Student: The target is chemotaxis protein CheX from Gammaproteobacteria: MNIGPNEIGEIVASVWATMLGGELFALPGSIELEGELISGEIHMRGEDGFEGLVRIVASLPVAQAAARVMFTTDTPDDRDATDTIAELINMIGGNIKSLIAEDARLDLPKVMHGQPDTSADAAAIARADADFIAADHPFRVTLLRMR

The starting antibody Fv, numbered sequentially along each chain, is: VH: EVKLEESGGGLVQPGGSMKLSCAASGFNLKDYLMDWVRQSPEKGLEWVAEIGTKSFNYAIHYAESVKGRFTVSRDDSKSSVYLQMNSLRAEDTGIYYCSGNTDGYWGQGTLVTVSA VL: QVVLTQSPGIMSASPGEKVTITCSASSSVRRMYWFQQKPGTSPKLWIYSTSNLVSGVPARFRGSGSGTSYSLTISRMEAEDAATYYCQQYSGGIITFGGGTKLEIK

Predicted structure:
Amino acid sequence: MNIGPNEIGEIVASVWATMLGGELFALPGSIELEGELISGEIHMRGEDGFEGLVRIVASLPVAQAAARVMFTTDTPDDRDATDTIAELINMIGGNIKSLIAEDARLDLPKVMHGQPDTSADAAAIARADADFIAADHPFRVTLLRMR
Amino acid sequence: EVKLEESGGGLVQPGGSMKLSCAASGFNLKDYLMDWVRQSPEKGLEWVAEIGTKSFNYAIHYAESVKGRFTVSRDDSKSSVYLQMNSLRAEDTGIYYCSGNTDGYWGQGTLVTVSA
Amino acid sequence: QVVLTQSPGIMSASPGEKVTITCSASSSVRRMYWFQQKPGTSPKLWIYSTSNLVSGVPARFRGSGSGTSYSLTISRMEAEDAATYYCQQYSGGIITFGGGTKLEIK
């Protein structure tokens, strides 16, 4: 099953409503992600050779706003932001897995401050991006199918 | 492959000082918050200190039991984290691990023994 | 700071038996982590964010709980599950661990 930006949009909106409850705006086109960023990646692997990757790249204020709700803190620190991105990518990844590779396994989320290494993205056989605004700041969710 | 390797442990007298190092490879240390955790038979696992990333101005937290005696630092250009331990006490004896937050990476540990 | 109390401190279980290890927090927490440690090795992250199994952890493991009460459950004990299990929380810049539960095979 191919998943496009609309399907990613529905998944992210559902995760946001469930976890956070704040406003989320899906964007019709891509935007520049500037300033301080925080990223999460989660790999999916199936027994039939399926390999997928789900990535979030968020401006840091998005992660901080989500952390305030998720962990009930007015002053989210580094670990709060890190854990928030890990939880978001795990939930988004789990929902995507349910649609395209239910028997696959999710790996431990990887969270890094800044941009991830995207050098392998060109080798993907399928890609979908969806861009969003939350807390007046942007983030992007990317789905890559590697095999 | 991600690897964390602690070093610098050994035998030291009460009141003494020691500096531990944690060398990281296989990932970009600057992007990760890092922790020191120690273990002893009496206390089990005990968190010691955390040092954050540049985005959070390298914010530092200490366990109450070590505050004022221990200093955590990082040198991202050398892919290393350090723990300076001063005014050591017998209760500081244990295996000291370097750990990379929720990524689940732990080193093998370095033994610190504080004994007369 | 939040104190974590694990129960029991030591237990034995026969193969196939259900095992439950509990972790009580002195005040409400939002996330709980579990580590497995075997003799001579460093601790391994086993369950993160209360209920998510680390990749490679057998499906017989389950994490659950909220507020001040958390548990790790093994649906059917196997010999390889014998280890010490620690709970861990994070709140207010401070990490604390439970005292550990040593799980032995009968």
């Amino acid at each position: 099953m191919n998943i496009g930006p609309n399907e990613i949009g529905e998944i992210v909106a559902s995760v946001w409503a469930t976890m956070l409850g704040g406003e989320l705006f899906a964007l019709p086109g891509s935007i520049e992600l500037e300033g301080e960023l925080i990223s999460g990646e989660i790999h999916m692997r199936g027994e039939d050779g399926f390999e997928g990757l789900v990535r979030i790249v968020a401006s840091l204020p998005v992660a901080q706003a989500a952390a305030r709700v998720m962990f009930t803190t007015d002053t989210p620190d580094d670990r709060d932001a890190t854990d928030t991105i890990a939880e978001l990518i795990n939930m988004i990844g789990g929902n995507i897995k349910s649609l395209i590779a239910e028997d696959a396994r999710l790996d431990l989320p990887k969270v890094m401050h800044g941009q991830p290494d995207t050098s392998a993205d060109a080798a993907a056989i399928a890609r979908a991006d969806a861009d969003f605004i939350a807390a007046d700041h942007p983030f992007r969710v990317t789905l890559l199918r590697m095999r | 492959e991600v690897k964390l390797e602690e070093s610098g442990g050994g035998l030291v007298q009460p009141g003494g000082s020691m500096k531990l190092s944690c060398a990281a490879s296989g990932f970009n240390l600057k992007d990760y918050l890092m922790d020191w955790v120690r273990q002893s038979p009496e206390k089990g696992l005990e968190w010691v200190a955390e040092i954050g990333t540049k985005s959070f101005n390298y914010a530092i937290h200490y366990a109450e039991s070590v505050k004022g005696r221990f200093t955590v630092s990082r040198d991202d250009s050398k892919s290393s984290v350090y723990l300076q331990m001063n005014s050591l006490r017998a209760e500081d004896t244990g295996i000291y691990y370097c750990s990379g937050n929720t990524d689940g990476y732990w080193g093998q540990g370095t033994l610190v023994t504080v004994s007369a | 700071q939040v104190v974590l109390t694990q129960s029991p401190g030591i237990m034995s279980a026969s193969p196939g038996e259900k095992v439950t290890i509990t972790c009580s927090a002195s005040s409400s927490v939002r996330r709980m982590y579990w580590f497995q440690q075997k003799p001579g090795t460093s601790p391994k992250l086993w369950i993160y964010s209360t209920s998510n199994l680390v990749s490679g952890v057998p499906a017989r493991f389950r994490g659950s709980g909220s507020g001040t009460s958390y548990s790790l459950t093994i649906s059917r004990m196997e010999a390889e599950d014998a280890a010490t299990y620690y709970c861990q929380q994070y709140s207010g810049g401070i990490i604390t661990f439970g005292g550990g539960t040593k799980l032995e095979i009968k």

Tutor: However plausible they seem, the structures and binding effects here are all computed, not measured.

Student: Writing H: for the heavy chain, L: for the light and no prefix for the target, what do H:T53I and L:Y90Q do in round one?

Tutor: H:T53 hydrogen-bonds to D78 and touches H113, while L:Y90 bonds to D77 and lies against R79. The pair ranks far worse, so the start remains the working design. No reliable pose emerges to explain why.

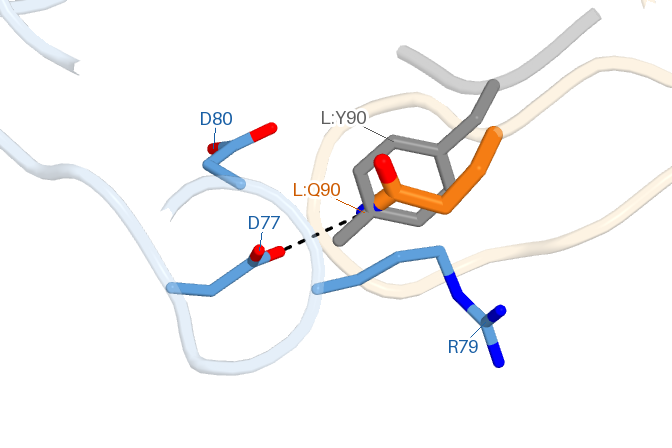
L:Y90Q near D77, R79 and D80, with the old side chain gray, the new orange and target residues blue. The close-ups each come from a single predicted structure, whose polar contacts are dashed; the text counts only contacts that most of the models share.

Student: What about H:S55N with L:R30F?

Tutor: H:S55 only grazes E36, L60 and H113; L:R30 touches F71 and bonds to T72 and the M70 backbone. Predicted binding is stronger, and both replacements are kept. The asparagine meets L60 and hydrogen-bonds to H113 and the L37 backbone, while the phenylalanine rests on F71 and T72. Fuller contact at either site could contribute.

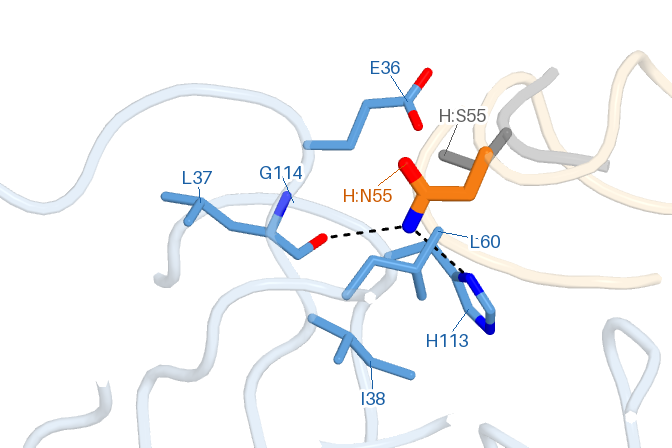
H:S55N beside L37, L60 and H113.

Student: Round three pairs H:D35R with L:I95G.

Tutor: H:D35 forms a salt bridge with R79, which L:I95 hardly reaches. This ranks worse and is dropped. The glycine has no steady contact, and the new arginine puts positive charge near R79, so repulsion is a plausible cause.

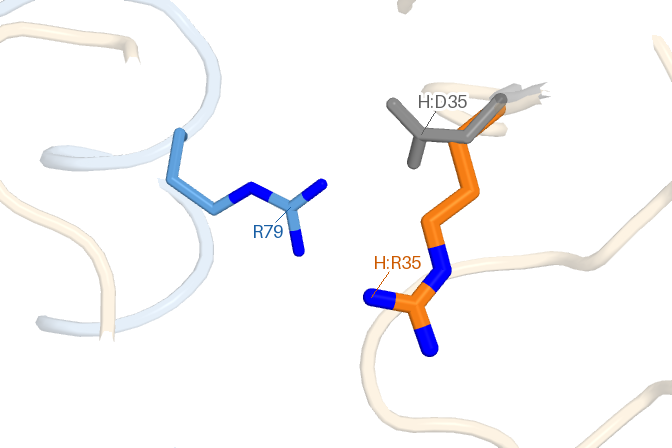
H:D35R beside R79.

Student: And H:F56Y alone?

Tutor: H:F56 nestles among L60, D77, D78, A81 and H113. With tyrosine, predicted binding is weaker, so phenylalanine stays. The tyrosine gains a hydrogen bond to Q64, but loses A81, and H:T53 loses its bonds to D78. The extra hydroxyl may disturb how the loop sits.

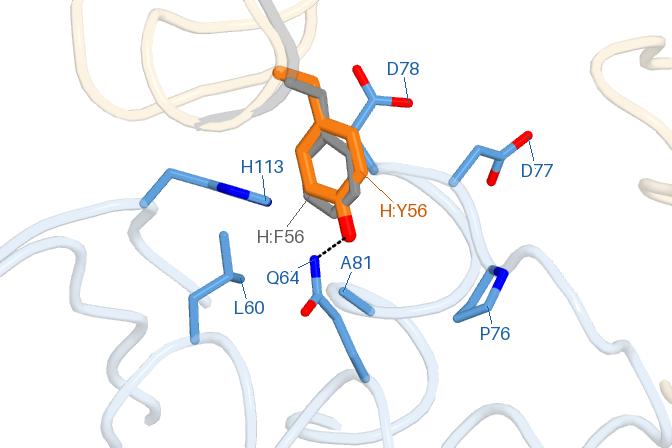
H:F56Y among L60, Q64, D78 and H113.

Student: What does H:D103Q do?

Tutor: This CDR-H3 aspartate only brushes L108 and K110. Glutamine ranks better and joins the working design. It hydrogen-bonds to R79, and H:N101 gains bonds to the P109 and V111 backbones. These apparently outweigh losing the H:D35 salt bridge and an H:T53 bond to D78.

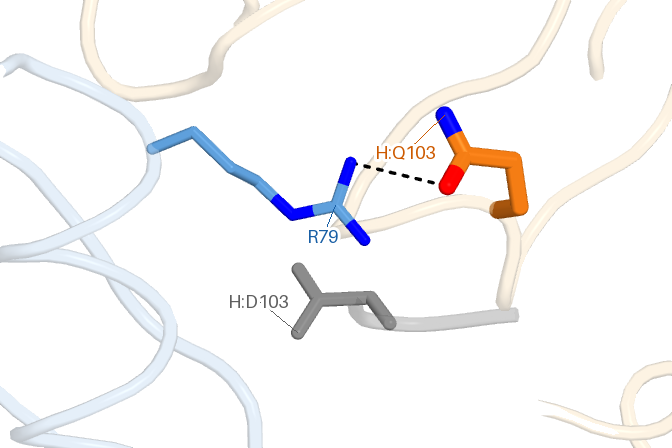
H:D103Q near R79, with the old binder laid onto the new pose.

Student: Round six brings H:L33Y and L:V54D.

Tutor: H:L33 sits against D78, R79 and H113, while L:V54 skims L108. The result ranks worse, and neither is kept. The aspartate stays peripheral. The tyrosine bonds to R79, but H:Q103 loses its own bond there and H:N101 loses P109, suggesting that the larger ring unsettles CDR-H3.

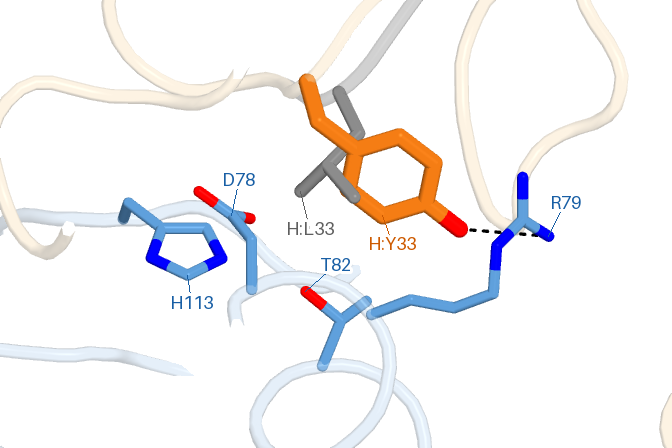
H:L33Y among D78, R79, T82 and H113.

Student: What about the reversion L:F30R?

Tutor: L:F30 lies on F71 and T72. Predicted binding is essentially unchanged, and phenylalanine remains. Arginine still touches F71 and bonds to its backbone, so either seems to serve. That hints that H:S55N supplies the gain in round two.

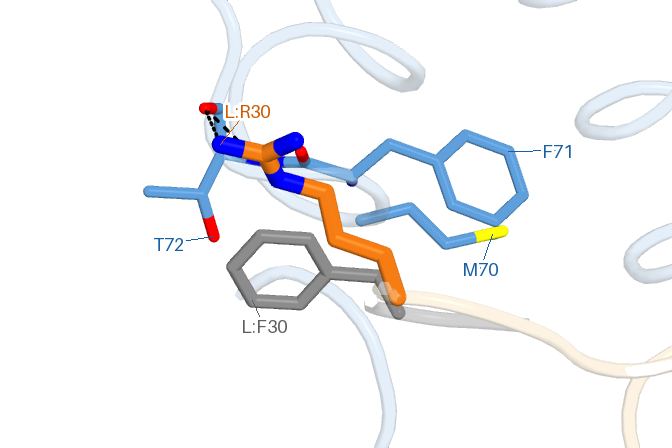
L:F30R beside M70, F71 and T72.

Student: How does L:Y90F fare?

Tutor: The tyrosine contacts R79 and hydrogen-bonds to D77. Without its hydroxyl, the design ranks far worse and is set aside. The ring now meets F71, R79 and D83, while H:T102 and H:Q103 lose their hold on R79. Losing the D77 bond may let this whole region rearrange.

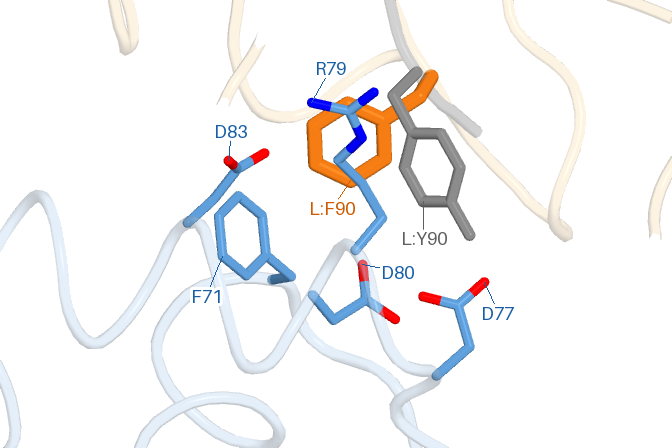
L:Y90F among F71, D77, R79 and D83.

Student: Round nine is H:F56D.

Tutor: That replaces the ring lying among L60, D77, D78, A81 and H113. Predicted binding is far weaker, so the working design stands. Aspartate bonds to the D78 backbone but gives up the ring's other contacts. Lost nonpolar packing and repulsion from D78 probably both matter.

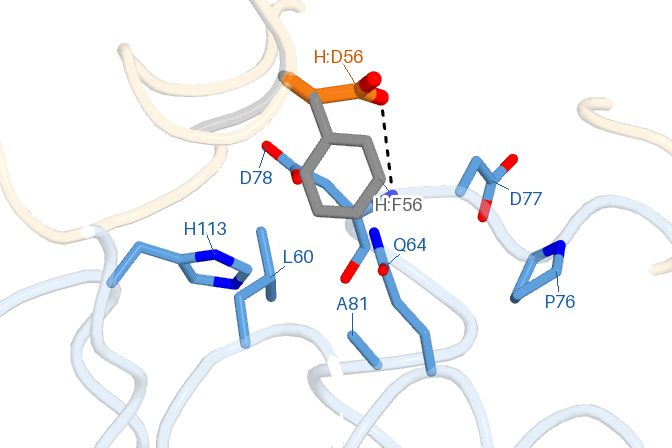
H:F56D among L60, D77, D78 and H113.

Student: And H:G52D together with H:F56S?

Tutor: H:G52 lies just within reach of D78, and H:F56 covers the patch around L60 and H113. This ranks far worse and is discarded. The pose is too uncertain to describe, though removing the ring and adding an acid near D78 are both plausible costs.

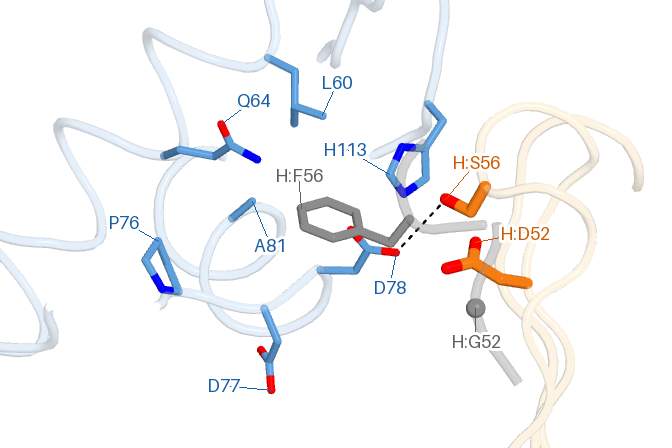
H:F56S and H:G52D near L60, D78 and H113.

Student: What happens with H:N55L and L:Y90V?

Tutor: H:N55 touches L60 and bonds to H113 and the L37 backbone; L:Y90 engages D77 and R79. The combination ranks better and becomes the working design. Leucine lies against E36, L60 and H113, valine retains R79, and the L:G93 backbone now bonds to D77. Perhaps the small valine permits a substitute bond that phenylalanine does not, but neither replacement can be credited alone.

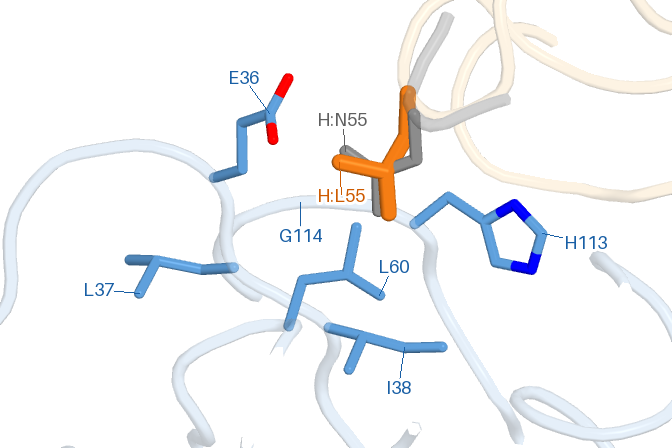
H:N55L beside E36, L60 and H113.

Student: Round twelve combines L:R31K and L:Y48R.

Tutor: L:R31 touches F71 and forms salt bridges with D80 and D83. The framework residue L:Y48 bonds to N90 and rests on L108 and P109. Predicted binding is far weaker, and both are dropped. Lysine pairs with E87 instead, while the new arginine keeps N90 and P109 and bonds to the D107 backbone, but leaves L108. The losses at either position could be responsible.

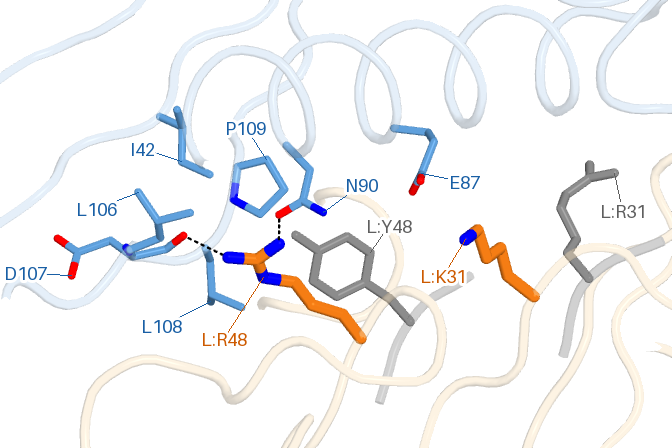
L:Y48R and L:R31K, with E87, N90, D107, L108 and P109.

Student: How about H:T102I with L:F30K?

Tutor: H:T102 contacts R79 and T82, and L:F30 contacts F71 and T72. The variant ranks worse and is not kept. Lysine gains a salt bridge to D80, but isoleucine shifts to K110 and H:N101 loses its P109 bond. Since L:F30R is tolerated, disruption of CDR-H3 seems the likelier cause.

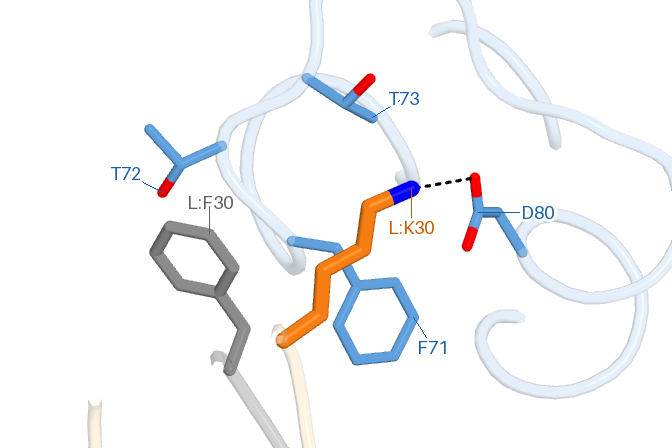
L:F30K near F71, T72 and D80.

Student: And L:R31K paired with L:V54L?

Tutor: L:R31 holds F71, D80 and D83, while L:V54 scarcely meets L108. Predicted binding is weaker, leaving the working design as it is. Leucine settles against L108 and its backbone bonds to R105, but lysine again switches to E87. The repeat suggests that arginine's broad, charged tip is better at spanning D80 and D83, although L:R31K is never tried alone.

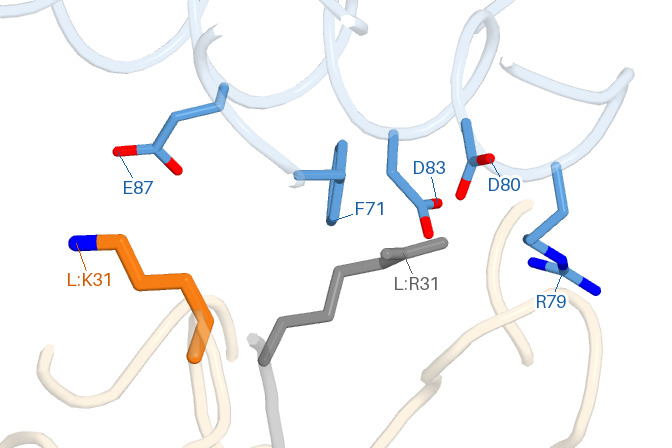
L:R31K among F71, D80, D83 and E87.

Student: Round fifteen is H:N101T.

Tutor: The asparagine hydrogen-bonds to the P109 and V111 backbones. Threonine ranks worse, so asparagine stays. The new residue merely grazes R79, and H:Q103 leaves R79 for the V111 backbone. Threonine probably lacks the reach and geometry that let an amide pair with this strand.

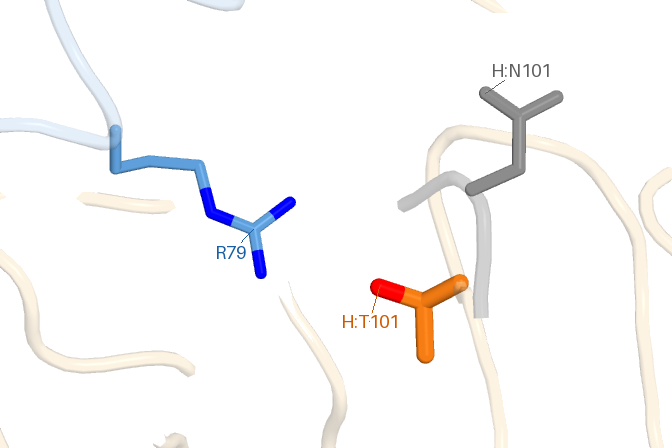
H:N101T near R79, with the old binder laid onto the new pose.

Student: What do H:L33P and H:L55Y do?

Tutor: H:L33 touches D78, R79, T82 and H113, and H:L55 touches E36, L60 and H113. This pair ranks far worse and is dropped. Proline makes little contact, tyrosine misses L60, and H:D31 loses its backbone bond to H113. Proline may distort CDR-H1, though the tyrosine could share the blame.

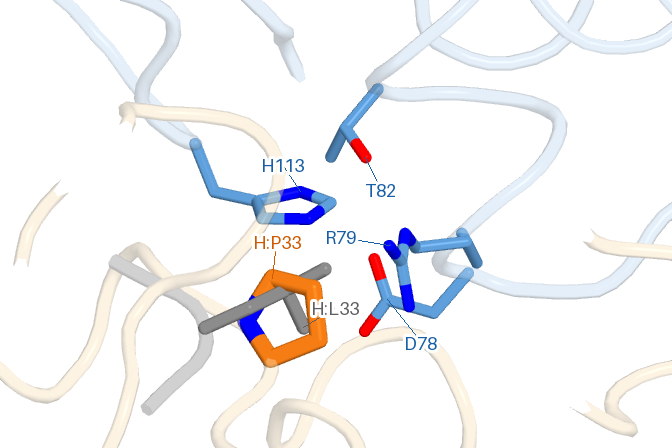
H:L33P among D78, R79, T82 and H113.

Student: Which design comes out best overall?

Tutor: The working design from round eleven, which ranks far better than the start: VH: EVKLEESGGGLVQPGGSMKLSCAASGFNLKDYLMDWVRQSPEKGLEWVAEIGTKLFNYAIHYAESVKGRFTVSRDDSKSSVYLQMNSLRAEDTGIYYCSGNTQGYWGQGTLVTVSA VL: QVVLTQSPGIMSASPGEKVTITCSASSSVFRMYWFQQKPGTSPKLWIYSTSNLVSGVPARFRGSGSGTSYSLTISRMEAEDAATYYCQQVSGGIITFGGGTKLEIK

It carries H:S55L, H:D103Q, L:R30F and L:Y90V, and its interface is predicted with confidence.

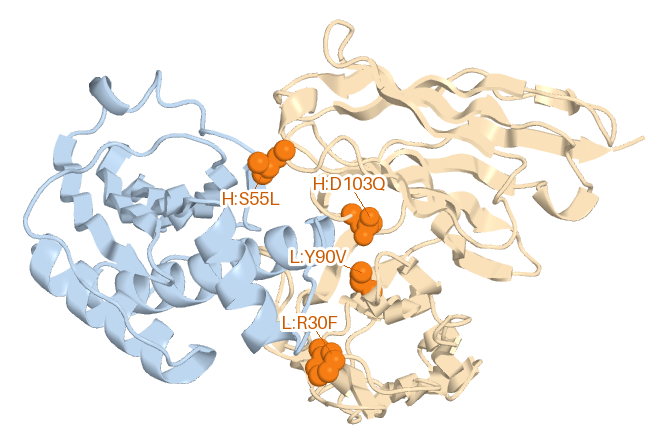
The final complex, with the target pale blue, the binder pale orange and side chains that differ from the start as orange spheres.

Student: So what does this target want from a binder?

Tutor: The predictions favor nonpolar side chains around L60 and H113: leucine at H:55 and especially phenylalanine at H:56, with H:L33 alongside. They favor neutral amides in CDR-H3, where H:N101 bonds to the P109 and V111 backbones and H:Q103 to R79. A hydrogen bond to D77 also appears important, whether from L:Y90 or from the L:G93 backbone when valine occupies L:90.

Less directly, paired replacements support keeping L:R31 for D80 and D83, L:Y48 for N90 and L108, and H:T102 for R79 and T82. Position L:30 accepts phenylalanine or arginine against F71. The predictions argue against adding acid beside D78 or positive charge beside R79, against tyrosine or proline at H:33, and against gaining one polar contact at the expense of its neighbors.